Researcher: The starting design is a 77-residue minibinder against a PIN domain-containing protein from Pseudomonadota.

Target: MIILDTNALITFLENDQDSNEYNNLLRALSSLLGESIALPMPVVAEFIAGDQNDERTFDLVKPNSKFKKLDFDTKSALIAARVYKEYRALLKNNTPSQRPNQKVKIDIQIIGIALANGAKFIATRDKEIKRIIENLELPLTVLDFGDDSYYEQMTGKVLTESHTIQ

Starting binder: SEAERLTSDLRDLIDEVERQVAKGEFGPAGQIISHLEDLADHIEELGGDVDVFKRRLRNLRTKDEGYQAYMEAKRRQ

How does it sit?

Modeller: All structures and outcomes here are computed, not measured. On the binder's first helix, Asp9 forms a salt bridge with target Arg27, and Leu13 lies against target Leu26. Binder Val17, Gln20 and the following loop gather around target Leu33. On the second helix, Ile32 and His35 cover target Phe12 and Leu26, while Asp38 and His42 hydrogen-bond to target Asn15 and Asp18. This design is our first reference.

Researcher: Do Arg5 to Lys, Asp38 to Glu and His42 to Phe make the binder bind better?

Modeller: No, it is predicted to bind worse. Glu38 keeps the bond to target Asn15, and position 5 has no stable partner either way. Phe42 still touches target Gln17 but cannot hydrogen-bond to neighbouring Asp18, a possible cause.

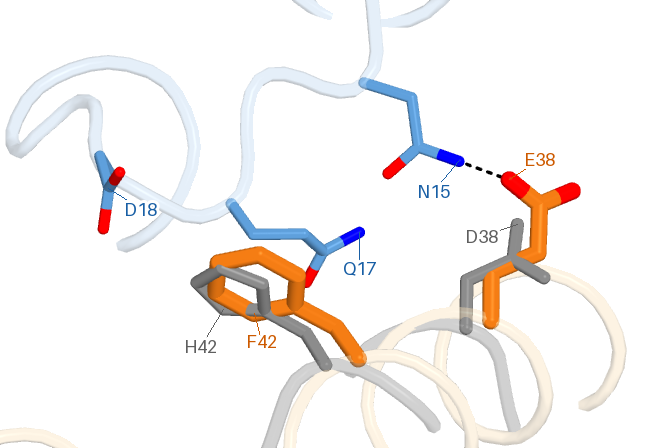
His42 to Phe and Asp38 to Glu near target Asn15, Gln17 and Asp18, with old side chains gray, new ones orange and target residues blue. In every panel, a dashed line is a polar contact in that particular model; the text follows the consensus of the predictions, so the two can differ.

Researcher: Suppose Gln31 to Leu, His35 to Glu and Asp64 to Glu were introduced. What would happen?

Modeller: Predicted binding changes little. Leu31 adds contact with target Phe12, while Glu35 keeps the hydrogen bond to target Tyr22 but leaves target Asn15. Glu64 only grazes the target. Gains and losses may cancel.

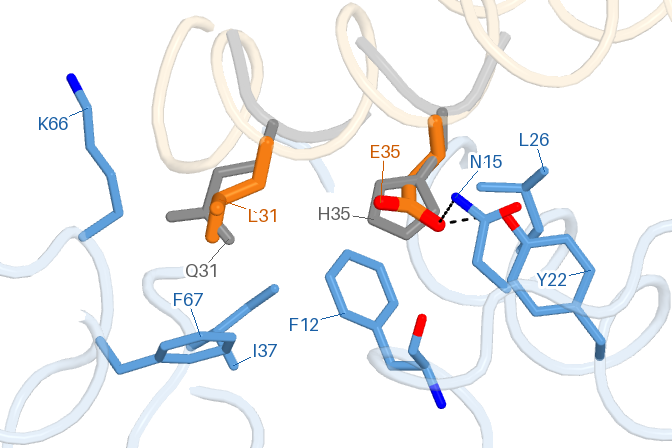
His35 to Glu and Gln31 to Leu near target Phe12, Asn15 and Tyr22.

Researcher: Do Arg5 to Glu, Asp9 to Arg and Pro28 to Ala improve binding, or are they a liability?

Modeller: They are a predicted liability. Ala28 gains backbone hydrogen bonds with target Leu33 and Glu35, but the salt bridge to target Arg27 goes, as does His42's bond to target Asp18. Arg9 meets target Gln17 and Asn23 instead, perhaps repelled by its former partner's positive charge.

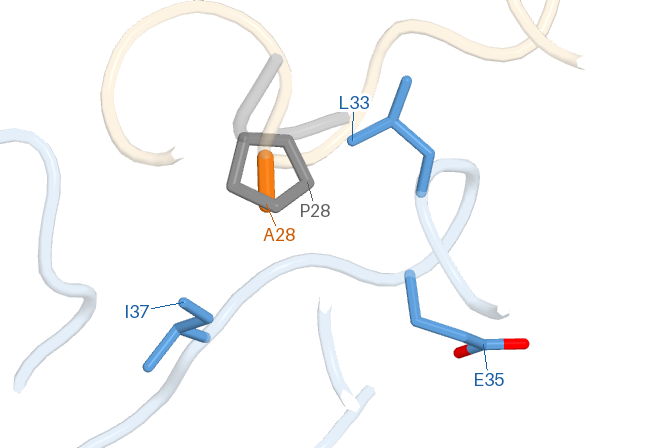
Pro28 to Ala near target Leu33, Glu35 and Ile37.

Researcher: With Asp12 to Arg, Gly27 to Tyr and Asp38 to Ile, would binding suffer?

Modeller: Yes, severely in the prediction, which finds no reliable placement. Gly27 and Asp38 normally hydrogen-bond to the target. Tyrosine may distort a loop suited to glycine, and isoleucine's side chain cannot hydrogen-bond, but neither effect is isolated.

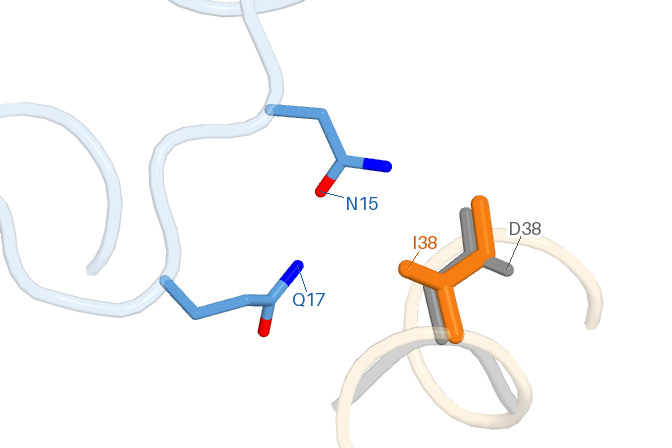
Asp38 to Ile, laid onto the reference pose, near target Asn15 and Gln17.

Researcher: Is Glu25 to Pro predicted to strengthen or weaken binding?

Modeller: To weaken it greatly. Glu25 rests against target Leu33 and Gly34, whereas the variant has no dependable binding position. Proline restricts the backbone and may bend this loop out of shape.

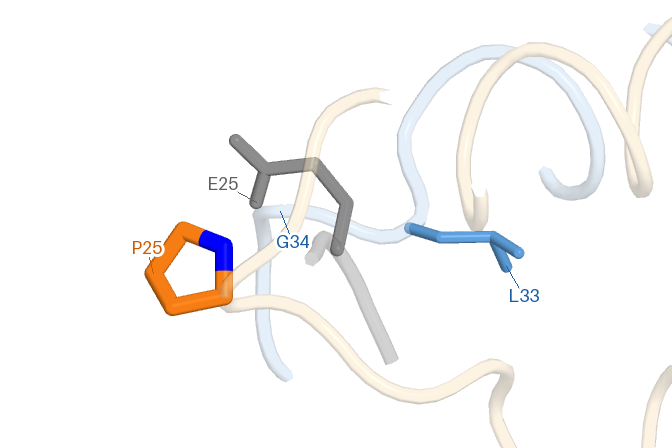
Glu25 to Pro, laid onto the reference pose, near target Leu33 and Gly34.

Researcher: Does Val17 to His hurt or help?

Modeller: It hurts predicted binding badly. His17 still meets target Leu33, and binder Gln20 even gains hydrogen bonds, so the contacts don't explain it. A larger, polar ring may suit this hydrophobic spot poorly.

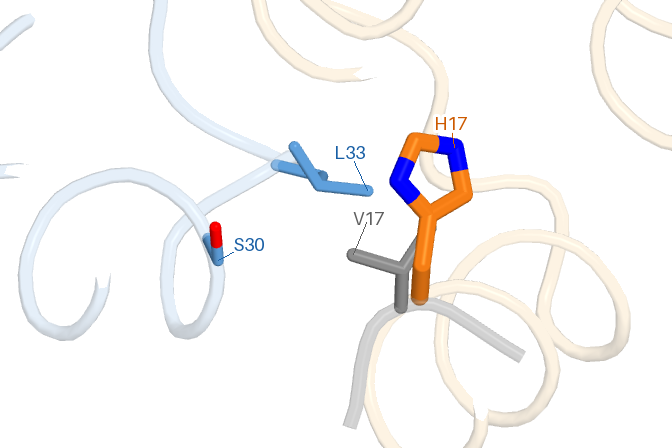
Val17 to His near target Ser30 and Leu33.

Researcher: Does Gln31 to Phe make it bind better?

Modeller: No, predicted binding stays about the same. Both side chains lie against target Lys66 and Phe67, so the aromatic ring finds no new partner.

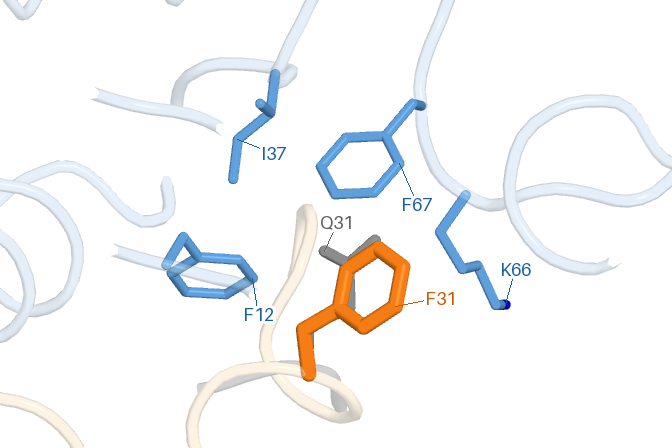
Gln31 to Phe near target Phe12, Lys66 and Phe67.

Researcher: What would happen with Asp12 to Thr?

Modeller: Little change is expected. Asp12 only brushes target Arg27 and Thr155, and Thr12 makes no lasting contact, suggesting a peripheral position.

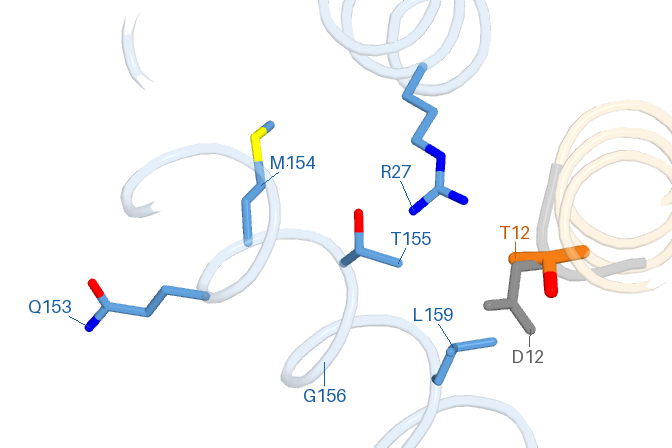
Asp12 to Thr near target Arg27 and Thr155.

Researcher: Are Arg5 to Met, Val17 to Ala and Glu25 to Lys an improvement or a liability?

Modeller: A large predicted liability, leaving the binder's placement uncertain. Val17 and Glu25 both touch target Leu33 in the reference. Shrinking one and reversing the other's charge may undermine that patch, though their effects cannot be separated.

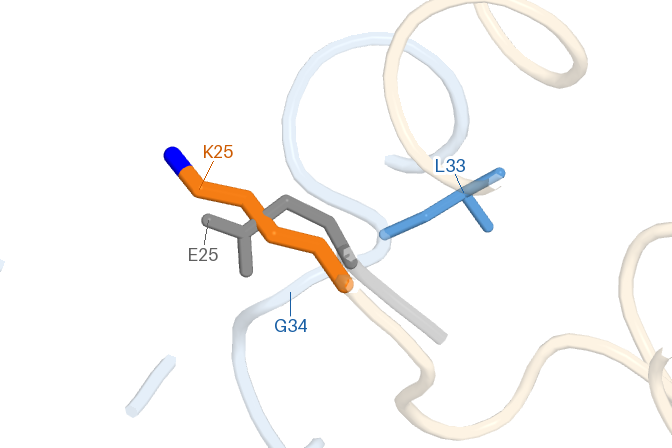
Glu25 to Lys near target Leu33 and Gly34.

Researcher: If Ala29 to Phe were made, would binding suffer?

Modeller: Yes, modelled binding suffers greatly. Phe29 presses against target Leu33, which alanine scarcely reaches, but binder Pro28 loses its contacts with target Leu33 and Ile37. The ring may wedge the loop away.

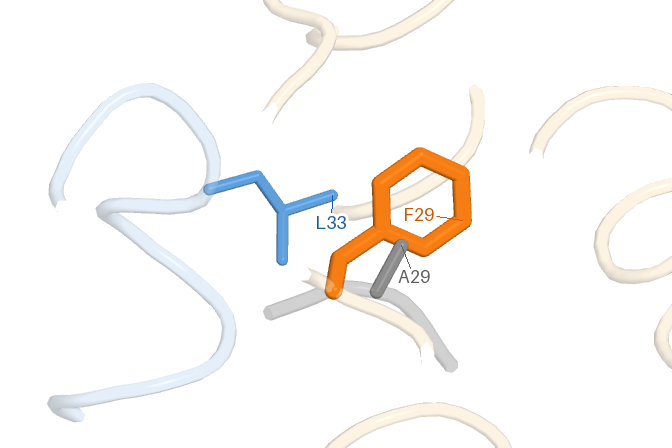
Ala29 to Phe near target Leu33.

Researcher: Does Asp9 to Asn strengthen or weaken binding?

Modeller: It is predicted to strengthen it. The salt bridge gives way to hydrogen bonds with both Asn23 and Arg27 of the target. An amide can donate as well as accept hydrogen bonds, which probably suits this pair. This design becomes the reference.

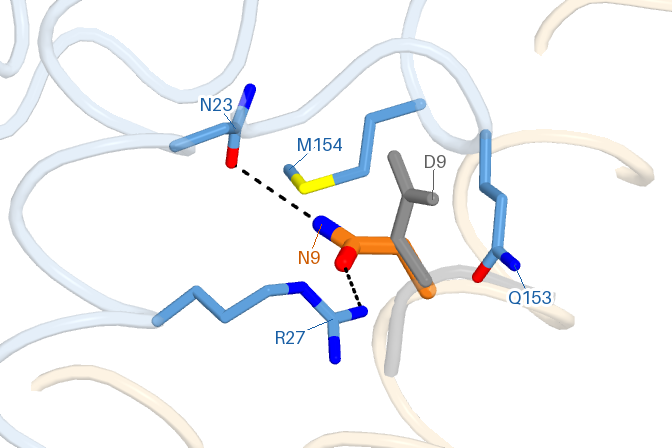
Asp9 to Asn near target Asn23 and Arg27.

Researcher: Say whether Glu16 to Thr, Val21 to Asp and Ile32 to Leu hurt or help.

Modeller: They hurt greatly in the prediction, and no trustworthy pose emerges. In the reference, Glu16 touches target Ser31, Val21 skims target Leu33, and Ile32 fits against target Phe12, Leu26 and Leu29. Adding charge beside hydrophobic surface or reshaping the central packing could be responsible.

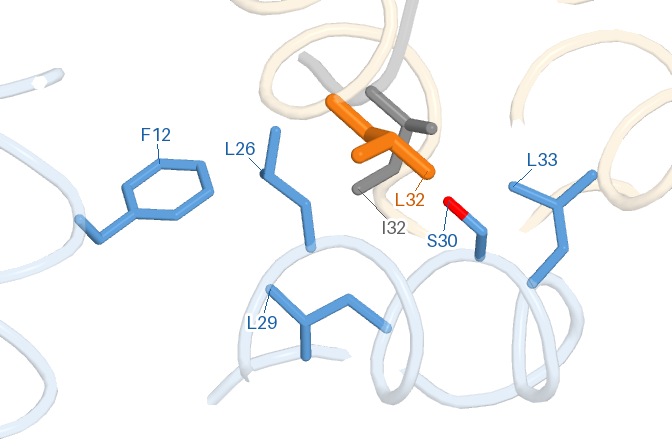
Ile32 to Leu near target Phe12, Leu26 and Leu29.

Researcher: Do Phe26 to Leu, Asp38 to Phe and Leu39 to Met make it bind better?

Modeller: No, predicted binding is worse. Binder positions 26 and 39 keep similar contacts, but Phe38 touches target Asn15 without the hydrogen bond. His42 also loses its bond to target Asp18, and binder Leu36 leaves target Leu26. This edge seems to prefer polar partners.

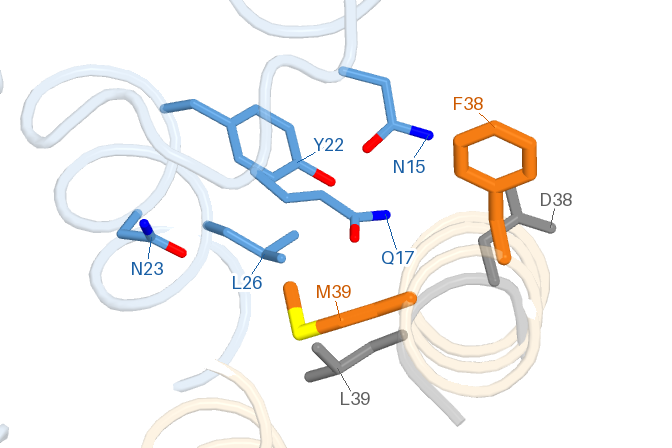
Leu39 to Met and Asp38 to Phe near target Asn15 and Gln17.

Researcher: Suppose Leu13 to Tyr, Glu16 to Tyr and Gln20 to Tyr were introduced?

Modeller: Binding would be expected to weaken sharply. The tyrosines add contacts, including hydrogen bonds to the target backbone at Asn23 and Ser31. However, binder Ile32 loses target Leu26, and binder Glu25 loses target Gly34. The added bulk may disturb the existing fit.

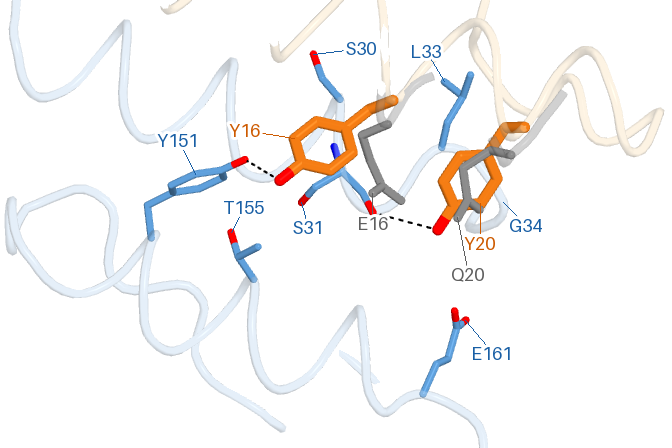
Gln20 to Tyr and Glu16 to Tyr near target Ser30, Ser31 and Leu33.

Researcher: Do Glu4 to Ala, Pro28 to Ile and Gln31 to Leu improve binding, or are they a liability?

Modeller: They greatly improve predicted binding. Ile28 keeps proline's contacts with target Leu33 and Ile37, adds target Leu29 and Ser36, and forms backbone hydrogen bonds with target Leu33 and Glu35. Leu31 moves from target Lys66 and Phe67 to Phe12, while Ala4 has no steady partner. Binder Ala29 and Ile32 also settle against target Leu33.

Unlike proline, isoleucine has a backbone NH to donate, making it a plausible contributor, though no change is isolated. All three carry forward into the new reference.

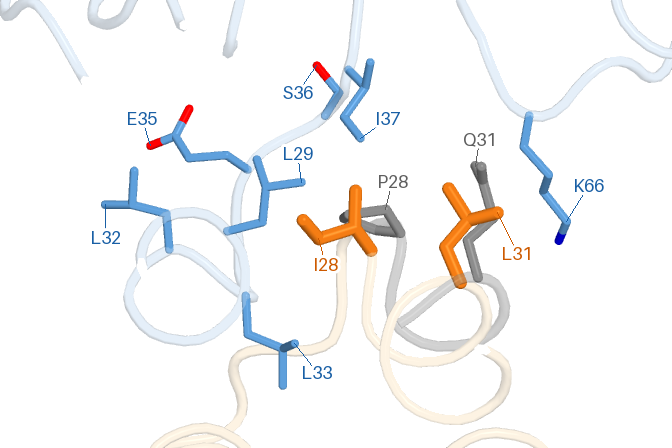
Pro28 to Ile and Gln31 to Leu near target Leu29, Leu33, Glu35 and Ile37.

Researcher: Would binding suffer with Ala29 to Val?

Modeller: Yes, it is predicted to. Val29 still touches target Leu33, but binder Ile28 loses target Leu29 and its backbone bond to target Glu35. As with phenylalanine, extra size here seems to dislodge the preceding residue.

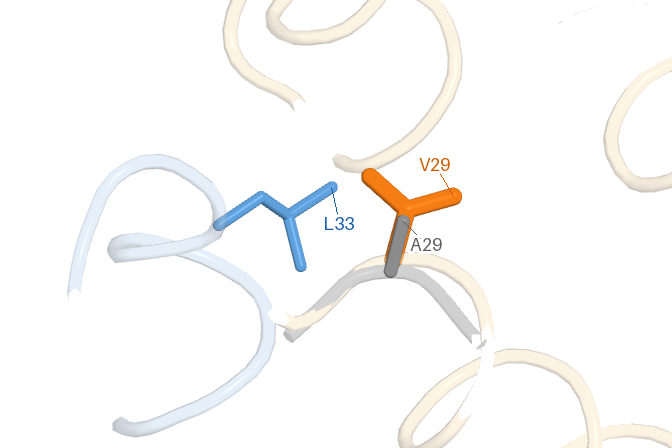
Ala29 to Val near target Leu33.

Researcher: Does Gln20 to Tyr alone strengthen or weaken binding?

Modeller: It is predicted to weaken it. Tyr20 retains the bond to target Ser31's backbone, but the binder loses Asn9's bond to target Asn23, Gly27's bond to target Leu33 and Glu25's contact with target Gly34. Accommodating the ring may shift the binder.

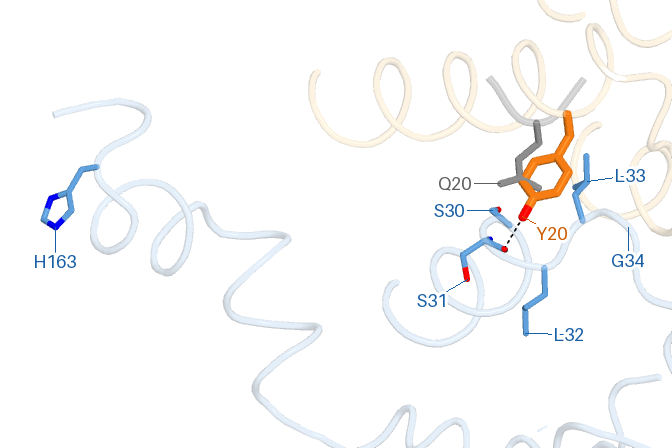
Gln20 to Tyr near target Ser31, Leu33 and Gly34.

Researcher: Do Glu16 to Leu, Glu25 to Phe and Ile28 to Leu hurt or help?

Modeller: Neither; predicted binding holds steady, and the reference stays. Leu16 keeps the contacts with target Ser30 and Ser31, and Leu28 preserves the loop's packing and both backbone bonds. Phe25 gains target Leu33 as binder Val17 loses it, perhaps an even exchange.

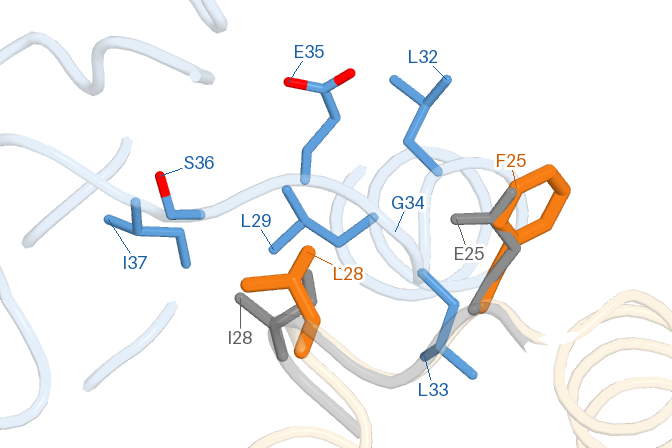
Ile28 to Leu and Glu25 to Phe near target Leu29, Leu33, Gly34 and Glu35.

Researcher: Which design is best overall?

Modeller: The one carrying Glu4 to Ala, Asp9 to Asn, Pro28 to Ile and Gln31 to Leu. It is predicted to bind far better than the start, with a confidently modelled interface.

Final binder: SEAARLTSNLRDLIDEVERQVAKGEFGIAGLIISHLEDLADHIEELGGDVDVFKRRLRNLRTKDEGYQAYMEAKRRQ

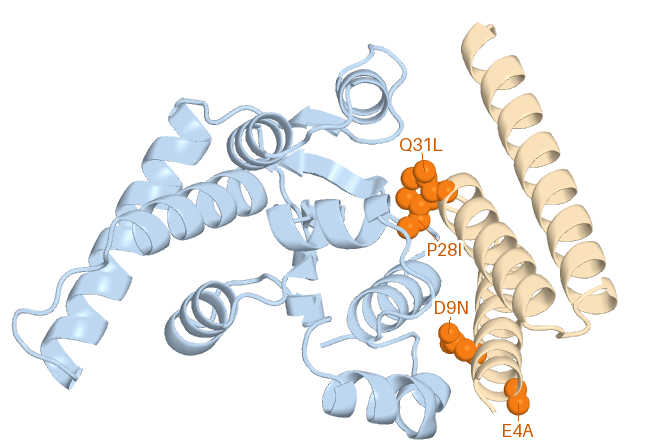
The final complex, with the target pale blue, the binder pale orange and side chains that differ from the start as orange spheres.

Researcher: What does this target want from a binder?

Modeller: The predictions favor close hydrophobic packing over target Phe12, Leu26, Leu29 and Leu33, supplied by binder Leu13, Val17, Leu31, Ile32 and Leu36. At binder position 28 they favor isoleucine or leucine, which combine packing with backbone hydrogen bonds, beside a small Ala29 and probably Gly27. At the polar edge they favor Asn9 and, less certainly, hydrogen-bonding side chains at binder positions 38 and 42.

Binder positions 12 and 31 appear to tolerate some variation. The predictions argue against proline at 25, histidine at 17, tyrosine at 20 and added bulk at 29. A larger side chain's extra contacts seem a poor trade when they loosen the loop around target Leu33.